Interviewer: What is the target?

Designer: It is an HTH LysR-type domain-containing protein from Actinomycetes, possibly just one domain of it. The binder is an antibody Fv. Every structure and binding outcome here is computed rather than measured.

Interviewer: The target sequence is: MDVTLLSAFVRVSEIGSISEAAPVLGYSQPGLSQRIQSLERRLGCRLFERGPQGVQLTDTGAAVLPYARILLTVADELAATARRPVG

The starting binder is: VH: QVQLVESGPEMRKPGESLKISCKTSGYTSLPYVMAWVRQLPGKGLQWMGIIVPKLGIIRYHPSVQGHVTMSTDSSLTTAYLQWSSLKASDTGIYYCAREDDPLKGKYALGSWGQGTLVTVSS VL: DIQLTQSPDSLAVSLGERATINCKSSQSLFHSDLGHNLLAWYQHKSGQPPKLLFFWASNRASGVSDRFSGSGSGTDFTLTIDNLQAEDVALYYCQHANLFQMNFGQGTKLEIK

This is the structural model for those sequences.
């Protein structure tokens, strides 16, 4: 599970649009769409569905989202711990 | 908005044990972040511990590591803060707090208990 | 470990004027994967629990007057209260809102001049 896939998921869920999120995240629109699809394949579920203004979370997407955020926070703490001097 | 109800005020002597509680009115199956925050006399707010009850994640502030224990009940609706041996320096107000909405993931503490006054004196 | 320093420690401002409170962190609070500055502001009035004012530095919490605004990024953040009212007298805290540490600034006492 790649941290960049989780980040893409979290950011797209907040922005609500793959076309708007892509430039913000530094991807092409097809590249960002492929990252979302890759995560969905790995999890075996759909995370987004078409909404009035782009995309919105499925019920499963909403259940997964807090875990994705926690994993990103843990990954950052792992990196910070590796840089911290051992006392 | 989630409502948090803490146990009432406590008076103790140094060396005594104490367990205070915080009950949430809002259940969710999502992993929410909760914290214990204290205010000692003449001091500002200090976090004591961070809990994600659903995941069993517990993080203590270094200043209270080994001095307090945090836990939850099996239903994950009540959090506890426990001392095995109180010190006079533990006198203060103890708040439980949590994020309002795990879907937002902002970790900011939008819901607070009313505070539990703990007085430790000989 | 990320430390937060507020300035000033206390201030007195006339009714109807602007109060400005600064918060400086020892390290950047911007989390690139989450896309936010993990900084919150709280109001703490005597005899009440703290009240969340802002999360992610500039996002207003529910029920907070539009006289309040939060700004800043990275290591430097500001809470501004326009048109100061008597009910704004309180202690104000910034906080690093993170899963592994939640350090508060030392607090700023706001009074009416």
């Amino acid at each position: 599970m790649d941290v960049t896939l989780l980040s893409a998921f979290v950011r797209v869920s907040e922005i609500g649009s793959i076309s708007e999120a892509a430039p913000v995240l530094g991807y092409s629109q097809p590249g960002l769409s492929q990252r979302i699809q890759s995560l969905e394949r790995r999890l075996g579920c759909r995370l987004f569905e078409r909404g009035p203004q782009g995309v919105q979370l499925t019920d499963t997407g909403a259940a997964v989202l807090p875990y994705a955020r926690i994993l990103l926070t843990v990954a950052d703490e792992l990196a910070a711990t590796a840089r911290r001097p051992v006392g | 908005q989630v409502q948090l109800v803490e146990s009432g005020p406590e008076m103790r002597k140094p060396g005594e044990s104490l367990k205070i509680s915080c009950k949430t009115s809002g259940y969710t199956s999502l992993p929410y972040v909760m914290a214990w925050v204290r205010q000692l006399p003449g001091k500002g707010l200090q976090w004591m511990g961070i809990i994600v009850p659903k995941l069993g994640i517990i993080r203590y502030h270094p200043s209270v590591q080994g001095h307090v224990t945090m836990s939850t009940d099996s239903s994950l609706t009540t959090a506890y803060l426990q001392w095995s041996s109180l010190k006079a320096s533990d006198t203060g107000i103890y708040y439980c707090a949590r994020e309002d909405d795990p879907l937002k993931g902002k970790y900011a503490l939008g819901s607070w208990g009313q505070g539990t006054l703990v007085t430790v004196s000989s | 470990d990320i430390q937060l320093t507020q300035s000033p420690d206390s201030l007195a401002v006339s009714l109807g004027e602007r109060a400005t409170i600064n918060c400086k962190s020892s390290q950047s609070l911007f989390h690139s994967d989450l896309g936010h500055n993990l900084l919150a502001w709280y109001q703490h009035k005597s005899g009440q629990p703290p009240k969340l004012l802002f999360f992610w530095a500039s996002n207003r919490a529910s029920g907070v007057s539009d006289r309040f605004s939060g700004s800043g990024s990275g290591t430097d953040f500001t809470l501004t209260i326009d048109n100061l009212q008597a009910e704004d007298v309180a202690l104000y805290y910034c906080q690093h809102a993170n899963l592994f540490q939640m350090n508060f600034g030392q607090g700023t006492k706001l009074e009416i001049k």

Where is the site?

Designer: The antibody starts out mainly on the target's helical stretch from Ala62 to Glu77, and also reaches Ser7 and Glu14. Numbering runs sequentially along each chain, without an antibody numbering scheme.

Interviewer: What happens to predicted affinity when heavy-chain L30F and light-chain L34E are introduced?

Designer: It falls, so the starting antibody remains the working design. Heavy-chain Leu30 in CDR-H1 rests against target Ala63 and Pro66, and light-chain Leu34 in CDR-L1 against target Arg69 and Leu72. The new design has no reliable pose. Extra bulk at the first spot or charge at the second may fit poorly, but the effects can't be separated.

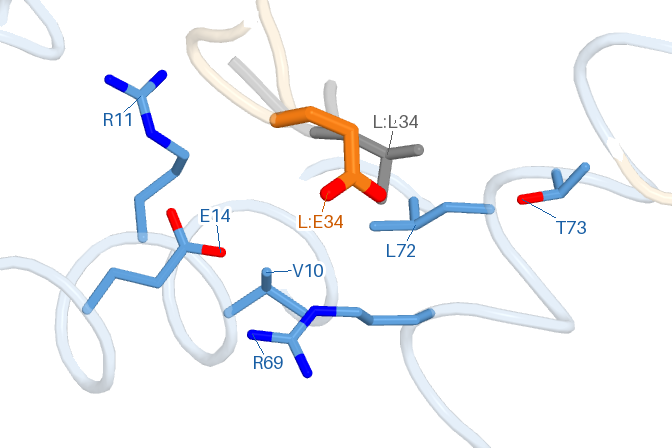
Light-chain L34E, overlaid on the earlier pose near target Glu14, Arg69 and Leu72, with the old side chain gray, the new one orange and target residues blue. Each close-up shows one of several predicted models, with close polar atoms joined by dashes; only those that persist from model to model count as bonds in the text.

Interviewer: Rate heavy-chain L55V with heavy-chain L103W.

Designer: Harmful, most likely, so neither stays. Heavy-chain Leu55 in CDR-H2 lies against target Tyr67 and Ile70. Heavy-chain Leu103 in CDR-H3 covers target Ala62 and Pro66, and its backbone hydrogen-bonds to Arg69. Valine may be too short or tryptophan too large, though the new pose is too uncertain to tell.

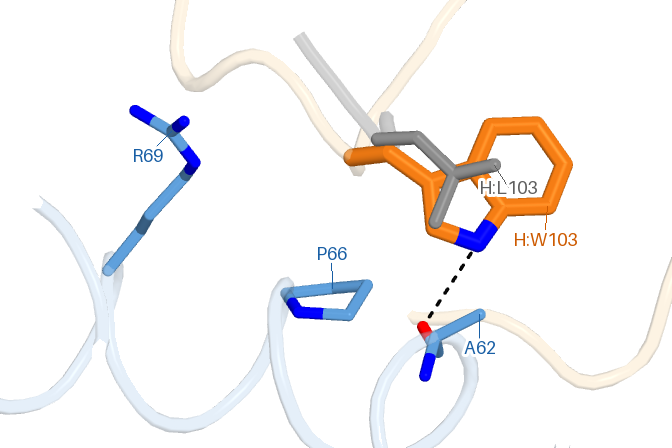
Heavy-chain L103W beside target Ala62, Pro66 and Arg69.

Interviewer: Give me a call on heavy-chain K54F with light-chain L34I: keep, cut, or indifferent?

Designer: Cut; predicted binding worsens sharply. Heavy-chain Lys54 in CDR-H2 only grazes target Tyr67, while light-chain Leu34 sits against target Arg69 and Leu72. Isoleucine keeps the hydrophobicity but branches closer to the backbone. With no dependable pose, contacts can't explain the drop.

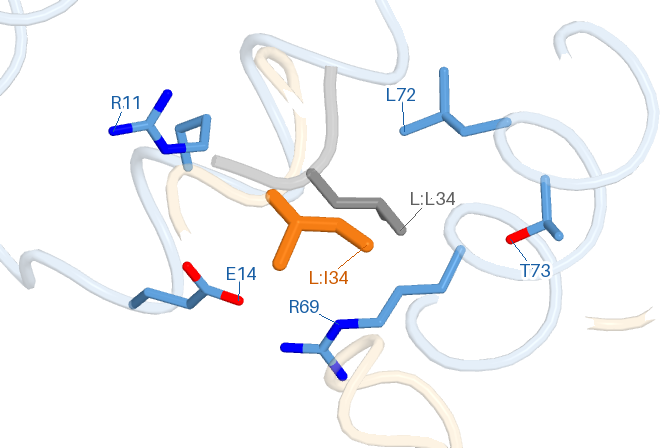
Light-chain L34I, overlaid on the earlier pose near target Arg69, Leu72 and Thr73.

Interviewer: Do heavy-chain P31V and light-chain S32T leave affinity intact?

Designer: No, predicted affinity drops, and both are discarded. Heavy-chain Pro31 in CDR-H1 nestles against target Pro66, Tyr67 and Ile70, while light-chain Ser32 in CDR-L1 hardly reaches target Arg11. Losing proline's rigid ring could loosen the loop, but that is conjecture, since the pose is unresolved.

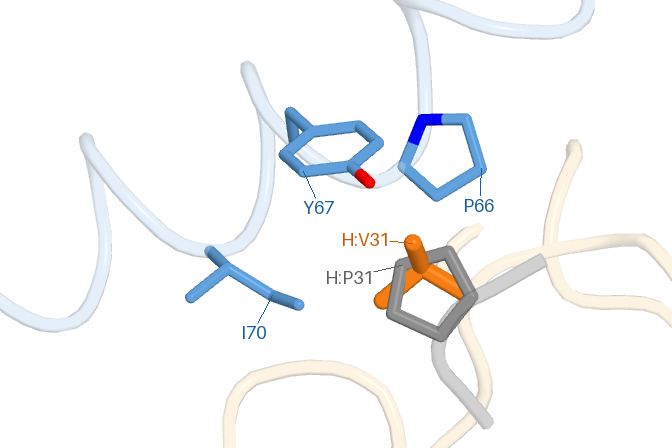
Heavy-chain P31V beside target Pro66, Tyr67 and Ile70.

Interviewer: What happens with light-chain H31A and H36Y, both in CDR-L1?

Designer: Predicted affinity holds steady, so the working design stands. Light-chain Ala31 gives up most of histidine's contact with target Asp76. Light-chain Tyr36 keeps the packing and hydrogen bond with target Glu14 and adds a bond to Arg69. Gains and losses may cancel.

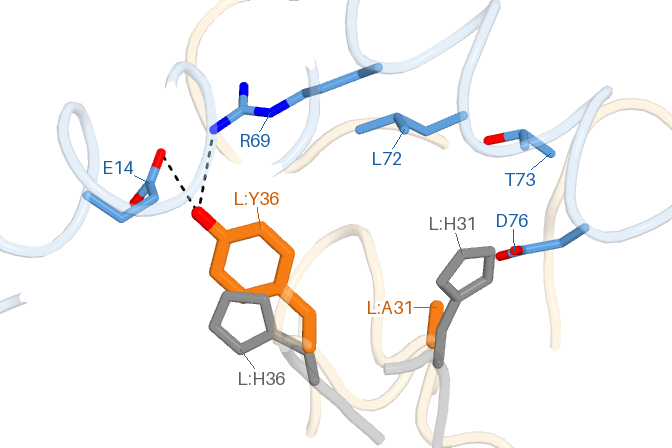
Light-chain H31A and H36Y with target Glu14, Arg69 and Asp76.

Interviewer: How do you rate heavy-chain L55I with light-chain F100R?

Designer: Neutral, most likely, and not adopted. Heavy-chain Ile55 retains leucine's contacts with target Tyr67 and Ile70. In CDR-L3, light-chain Phe100 touches target Thr73, Val74 and Glu77; arginine keeps only Glu77 and brings positive charge near target Arg84. Heavy-chain Arg59 gains a salt bridge to target Glu77, but heavy-chain Tyr107 loses target Thr73, so this looks like a trade.

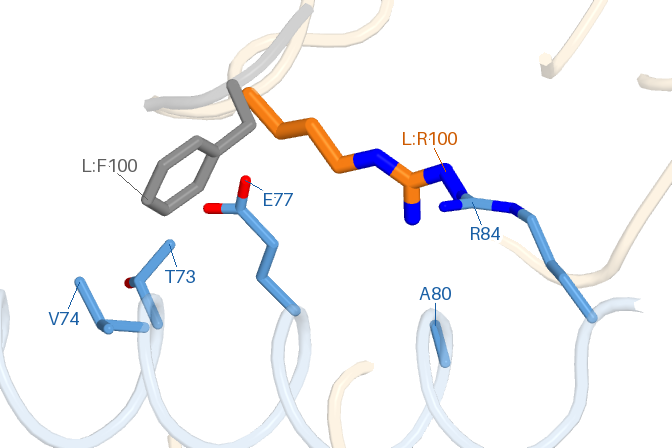
Light-chain F100R near target Val74, Glu77 and Arg84.

Interviewer: Keep, cut, or indifferent on heavy-chain K104L and Y107W, in CDR-H3?

Designer: Indifferent; predicted binding is flat, so neither is taken up. Heavy-chain Leu104 bonds to target Arg69 through its backbone, as lysine does. Heavy-chain Trp107 exchanges tyrosine's hydrogen bond to target Thr73 for broader packing across Arg69, Ile70 and Thr73, while heavy-chain Leu103 slips off target Pro66.

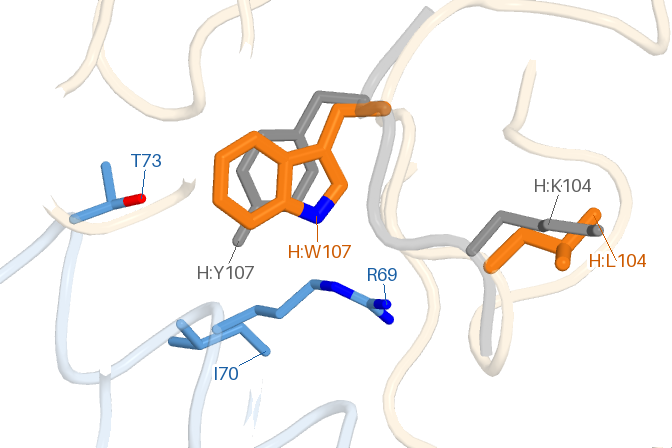
Heavy-chain K104L and Y107W beside target Arg69, Ile70 and Thr73.

Interviewer: Is affinity intact after heavy-chain G105D and Y107H?

Designer: Yes, it is predicted to be, and the working design is unchanged. Heavy-chain Asp105, like glycine, only brushes target Arg69, forming no salt bridge. The smaller heavy-chain His107 loses the hydrogen bond and most packing with target Thr73, which suggests those contacts are dispensable here.

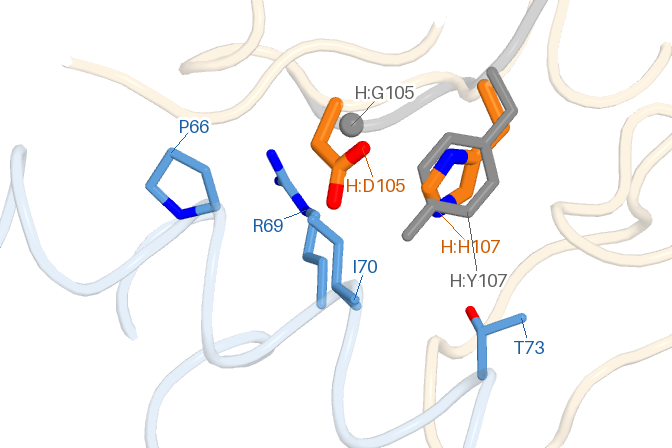
Heavy-chain G105D and Y107H near target Arg69, Ile70 and Thr73.

Interviewer: What happens to affinity with heavy-chain Y107F and light-chain D33S?

Designer: It rises in the prediction, and this becomes the working design. Heavy-chain Phe107 still leans on target Thr73, without the hydroxyl's hydrogen bond. Light-chain Ser33 in CDR-L1 keeps aspartate's backbone bond to target Ser7 and its contact with Leu72. These contacts don't explain the gain, though removing negative charge near target Asp76 might help.

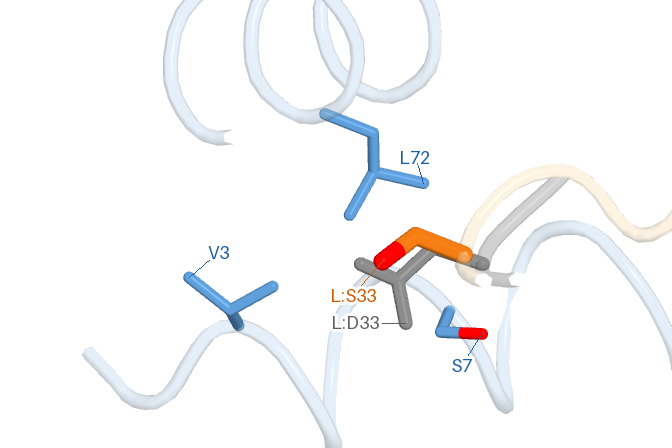
Light-chain D33S beside target Val3, Ser7 and Leu72.

Interviewer: Rate heavy-chain K104Q with light-chain H31T.

Designer: Beneficial, most likely, so both carry forward. Heavy-chain Lys104 now scarcely meets target Arg69, and glutamine restores the backbone hydrogen bond, perhaps helped by the loss of a like charge. Light-chain Thr31 touches target Asp76 less than histidine does, but light-chain Ser33 gains a hydrogen bond to that aspartate. Either replacement could be responsible.

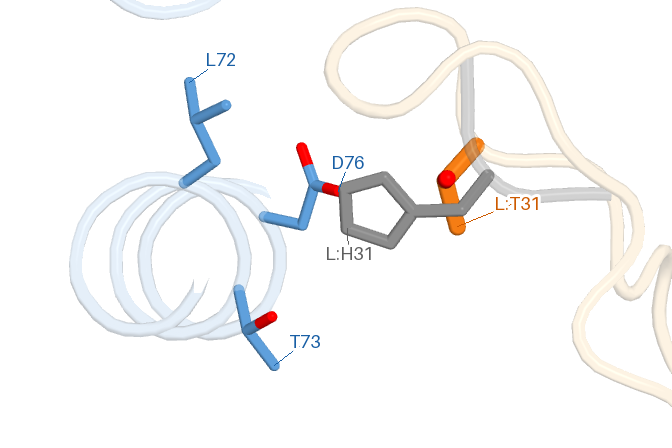
Light-chain H31T near target Leu72, Thr73 and Asp76.

Interviewer: Your call on heavy-chain P31I with heavy-chain L55V?

Designer: Cut; predicted binding is far worse. Heavy-chain Ile31 keeps proline's contacts with target Pro66, Tyr67 and Ile70. The shorter heavy-chain Val55 loses leucine's hold on target Tyr67, and heavy-chain Pro102 comes away from target Pro66. Weaker coverage of this hydrophobic patch is a plausible cause.

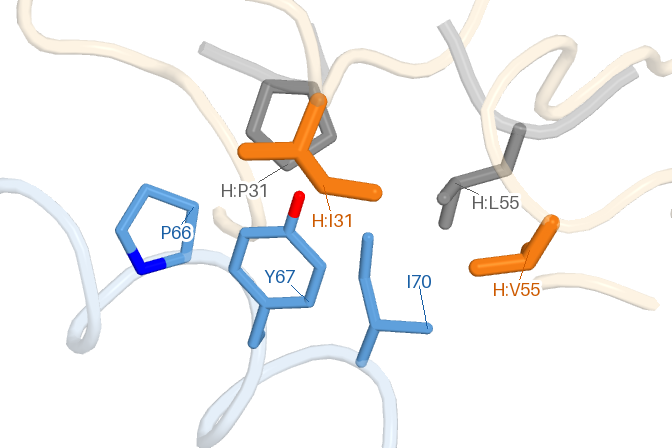
Heavy-chain P31I and L55V with target Pro66, Tyr67 and Ile70.

Interviewer: Do light-chain S32K and S33Y leave affinity intact?

Designer: No, predicted affinity actually increases, and both join the working design. Serine at light-chain 33 contacts target Ser7, Leu72 and Asp76. Tyrosine spreads across target Val3, Leu72, Ala75 and Asp76, with backbone bonds to Ser7 and Asp76. Light-chain position 32, previously just skimming target Ser7, now bonds to target Asp76 through its backbone, as does light-chain Leu34. The ring seems to cover exposed nonpolar surface while the loop settles around the aspartate, though the two replacements can't be credited separately.

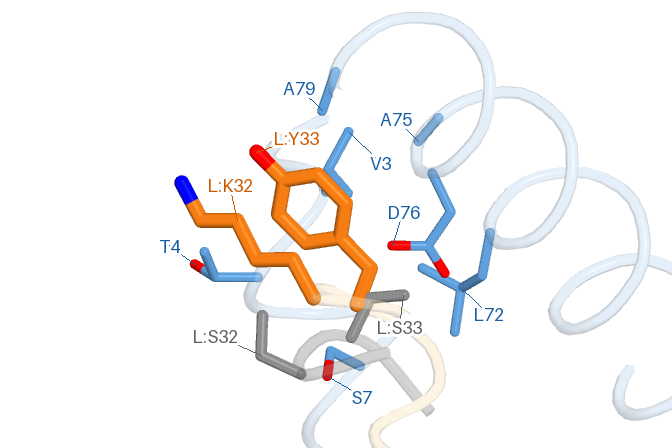
Light-chain S32K and S33Y with target Val3, Ser7, Leu72, Ala75 and Asp76.

Interviewer: What happens when heavy-chain P102E and light-chain L34I go in?

Designer: Predicted affinity falls steeply, so both are dropped. In CDR-H3, heavy-chain Pro102 lies against target Pro66, whereas glutamate finds no stable contact. Neighboring heavy-chain Leu103 loses target Ala62, Pro66 and Arg69, and heavy-chain Lys106 comes near the like-charged Arg69. Light-chain Ile34 keeps target Leu72 and Asp76 but swaps Thr73 for Arg69. A disturbed CDR-H3 could explain this, although L34I also appears in an earlier large drop.

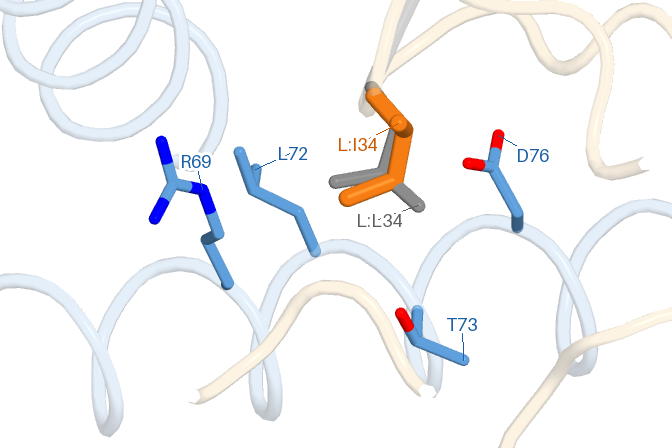
Light-chain L34I beside target Arg69, Leu72, Thr73 and Asp76.

Interviewer: Rate heavy-chain G105R with light-chain F100Y.

Designer: Very harmful, most likely; neither is kept. Heavy-chain Arg105 presses against target Arg69 and Ile70, where glycine hardly makes contact, possibly crowding the loop and putting positive charges together. Light-chain Tyr100 keeps phenylalanine's contact with target Glu77 but loses Val74. Arginine there loses Val74 too, in a neutral design, so that loss alone seems an insufficient explanation.

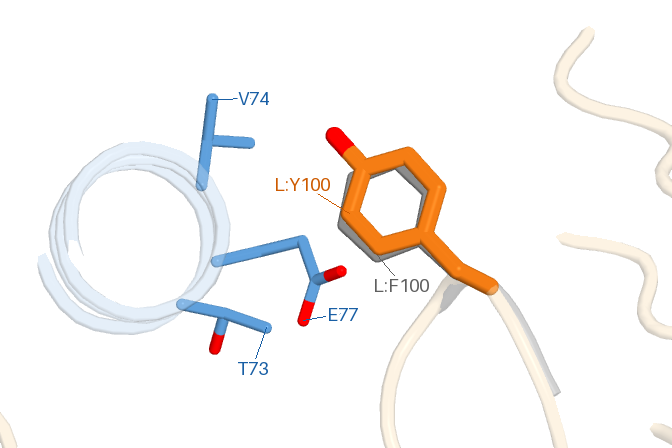
Light-chain F100Y near target Thr73, Val74 and Glu77.

Interviewer: Keep, cut, or indifferent on heavy-chain P31I with heavy-chain L103S?

Designer: Cut; predicted binding worsens. Heavy-chain Ile31 holds target Pro66 and Tyr67 but loses Ile70. Heavy-chain Ser103 preserves the backbone bond to target Arg69 but lacks leucine's packing on Ala62 and Pro66. A new contact between light-chain Trp56 and target Glu14 apparently doesn't compensate.

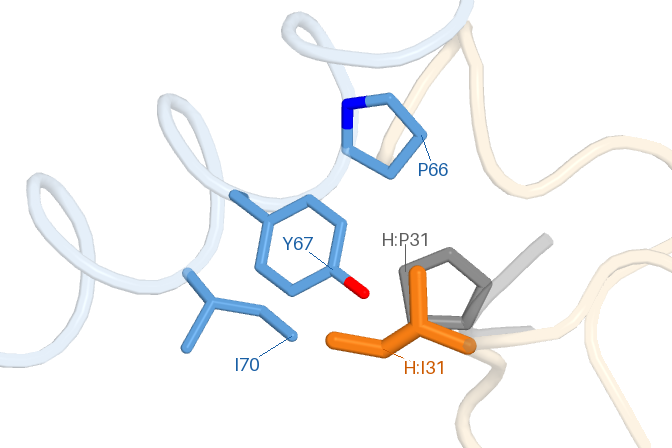
Heavy-chain P31I beside target Pro66, Tyr67 and Ile70.

Interviewer: Do heavy-chain Q104I and F107Y leave affinity intact?

Designer: No, it is actually predicted to increase, and both are adopted. Heavy-chain Ile104 keeps the backbone bond to target Arg69. Heavy-chain Tyr107 retains the packing on target Thr73 and recovers its hydrogen bond, while light-chain Phe100 loses target Val74. Since Y107F is also part of an improvement, the hydroxyl can't simply take the credit.

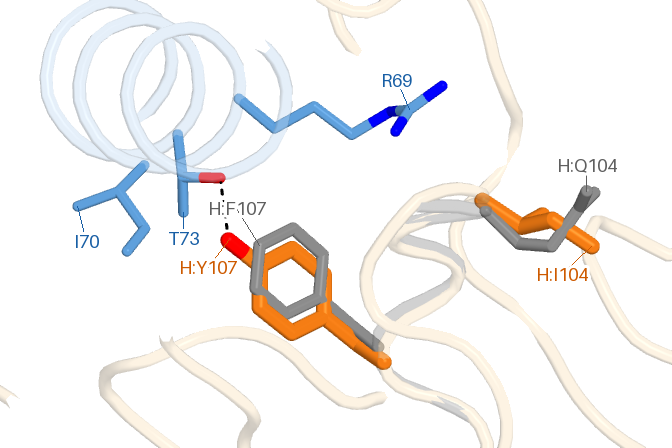
Heavy-chain Q104I and F107Y beside target Arg69, Ile70 and Thr73.

Interviewer: Which design is best overall?

Designer: That last one, with a confidently modelled interface and predicted binding far better than the start. Its net replacements are heavy-chain K104I and light-chain H31T, S32K and D33Y.

Its sequence is: VH: QVQLVESGPEMRKPGESLKISCKTSGYTSLPYVMAWVRQLPGKGLQWMGIIVPKLGIIRYHPSVQGHVTMSTDSSLTTAYLQWSSLKASDTGIYYCAREDDPLIGKYALGSWGQGTLVTVSS VL: DIQLTQSPDSLAVSLGERATINCKSSQSLFTKYLGHNLLAWYQHKSGQPPKLLFFWASNRASGVSDRFSGSGSGTDFTLTIDNLQAEDVALYYCQHANLFQMNFGQGTKLEIK

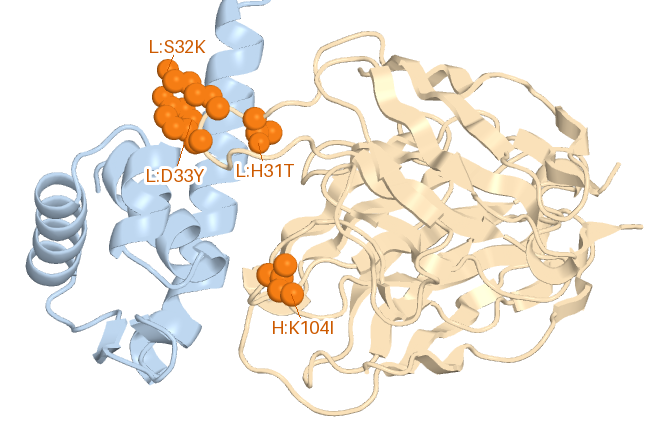
The whole final complex, with the target pale blue, the binder pale orange and side chains that differ from the start as orange spheres.

Interviewer: What does this target want from a binder?

Designer: With the caution that replacements always come in pairs, the predictions favor hydrophobic cover over target Ala62, Ala63, Pro66, Tyr67 and Ile70. That means heavy-chain Leu30, Pro31 and Leu103, supported by Pro102 and leucine or isoleucine at 55. Target Arg69 takes backbone bonds from heavy-chain 103 and 104, with uncharged residues favored at 104. Heavy-chain 107, over target Thr73, accepts several aromatic rings.

On the light chain, they favor Tyr33 spanning target Val3, Leu72 and Ala75, with the backbone of light-chain 32 to 34 bonding to target Asp76. Light-chain 36 suits histidine or tyrosine, which hydrogen-bond to target Glu14, while light-chain Leu99 and Phe100 cover target Ile70, Thr73 and Glu77.

The predictions argue against replacing heavy-chain Pro31 or Pro102, shortening heavy-chain Leu55, markedly resizing heavy-chain Leu103, changing light-chain Leu34, or crowding target Arg69 with more positive charge.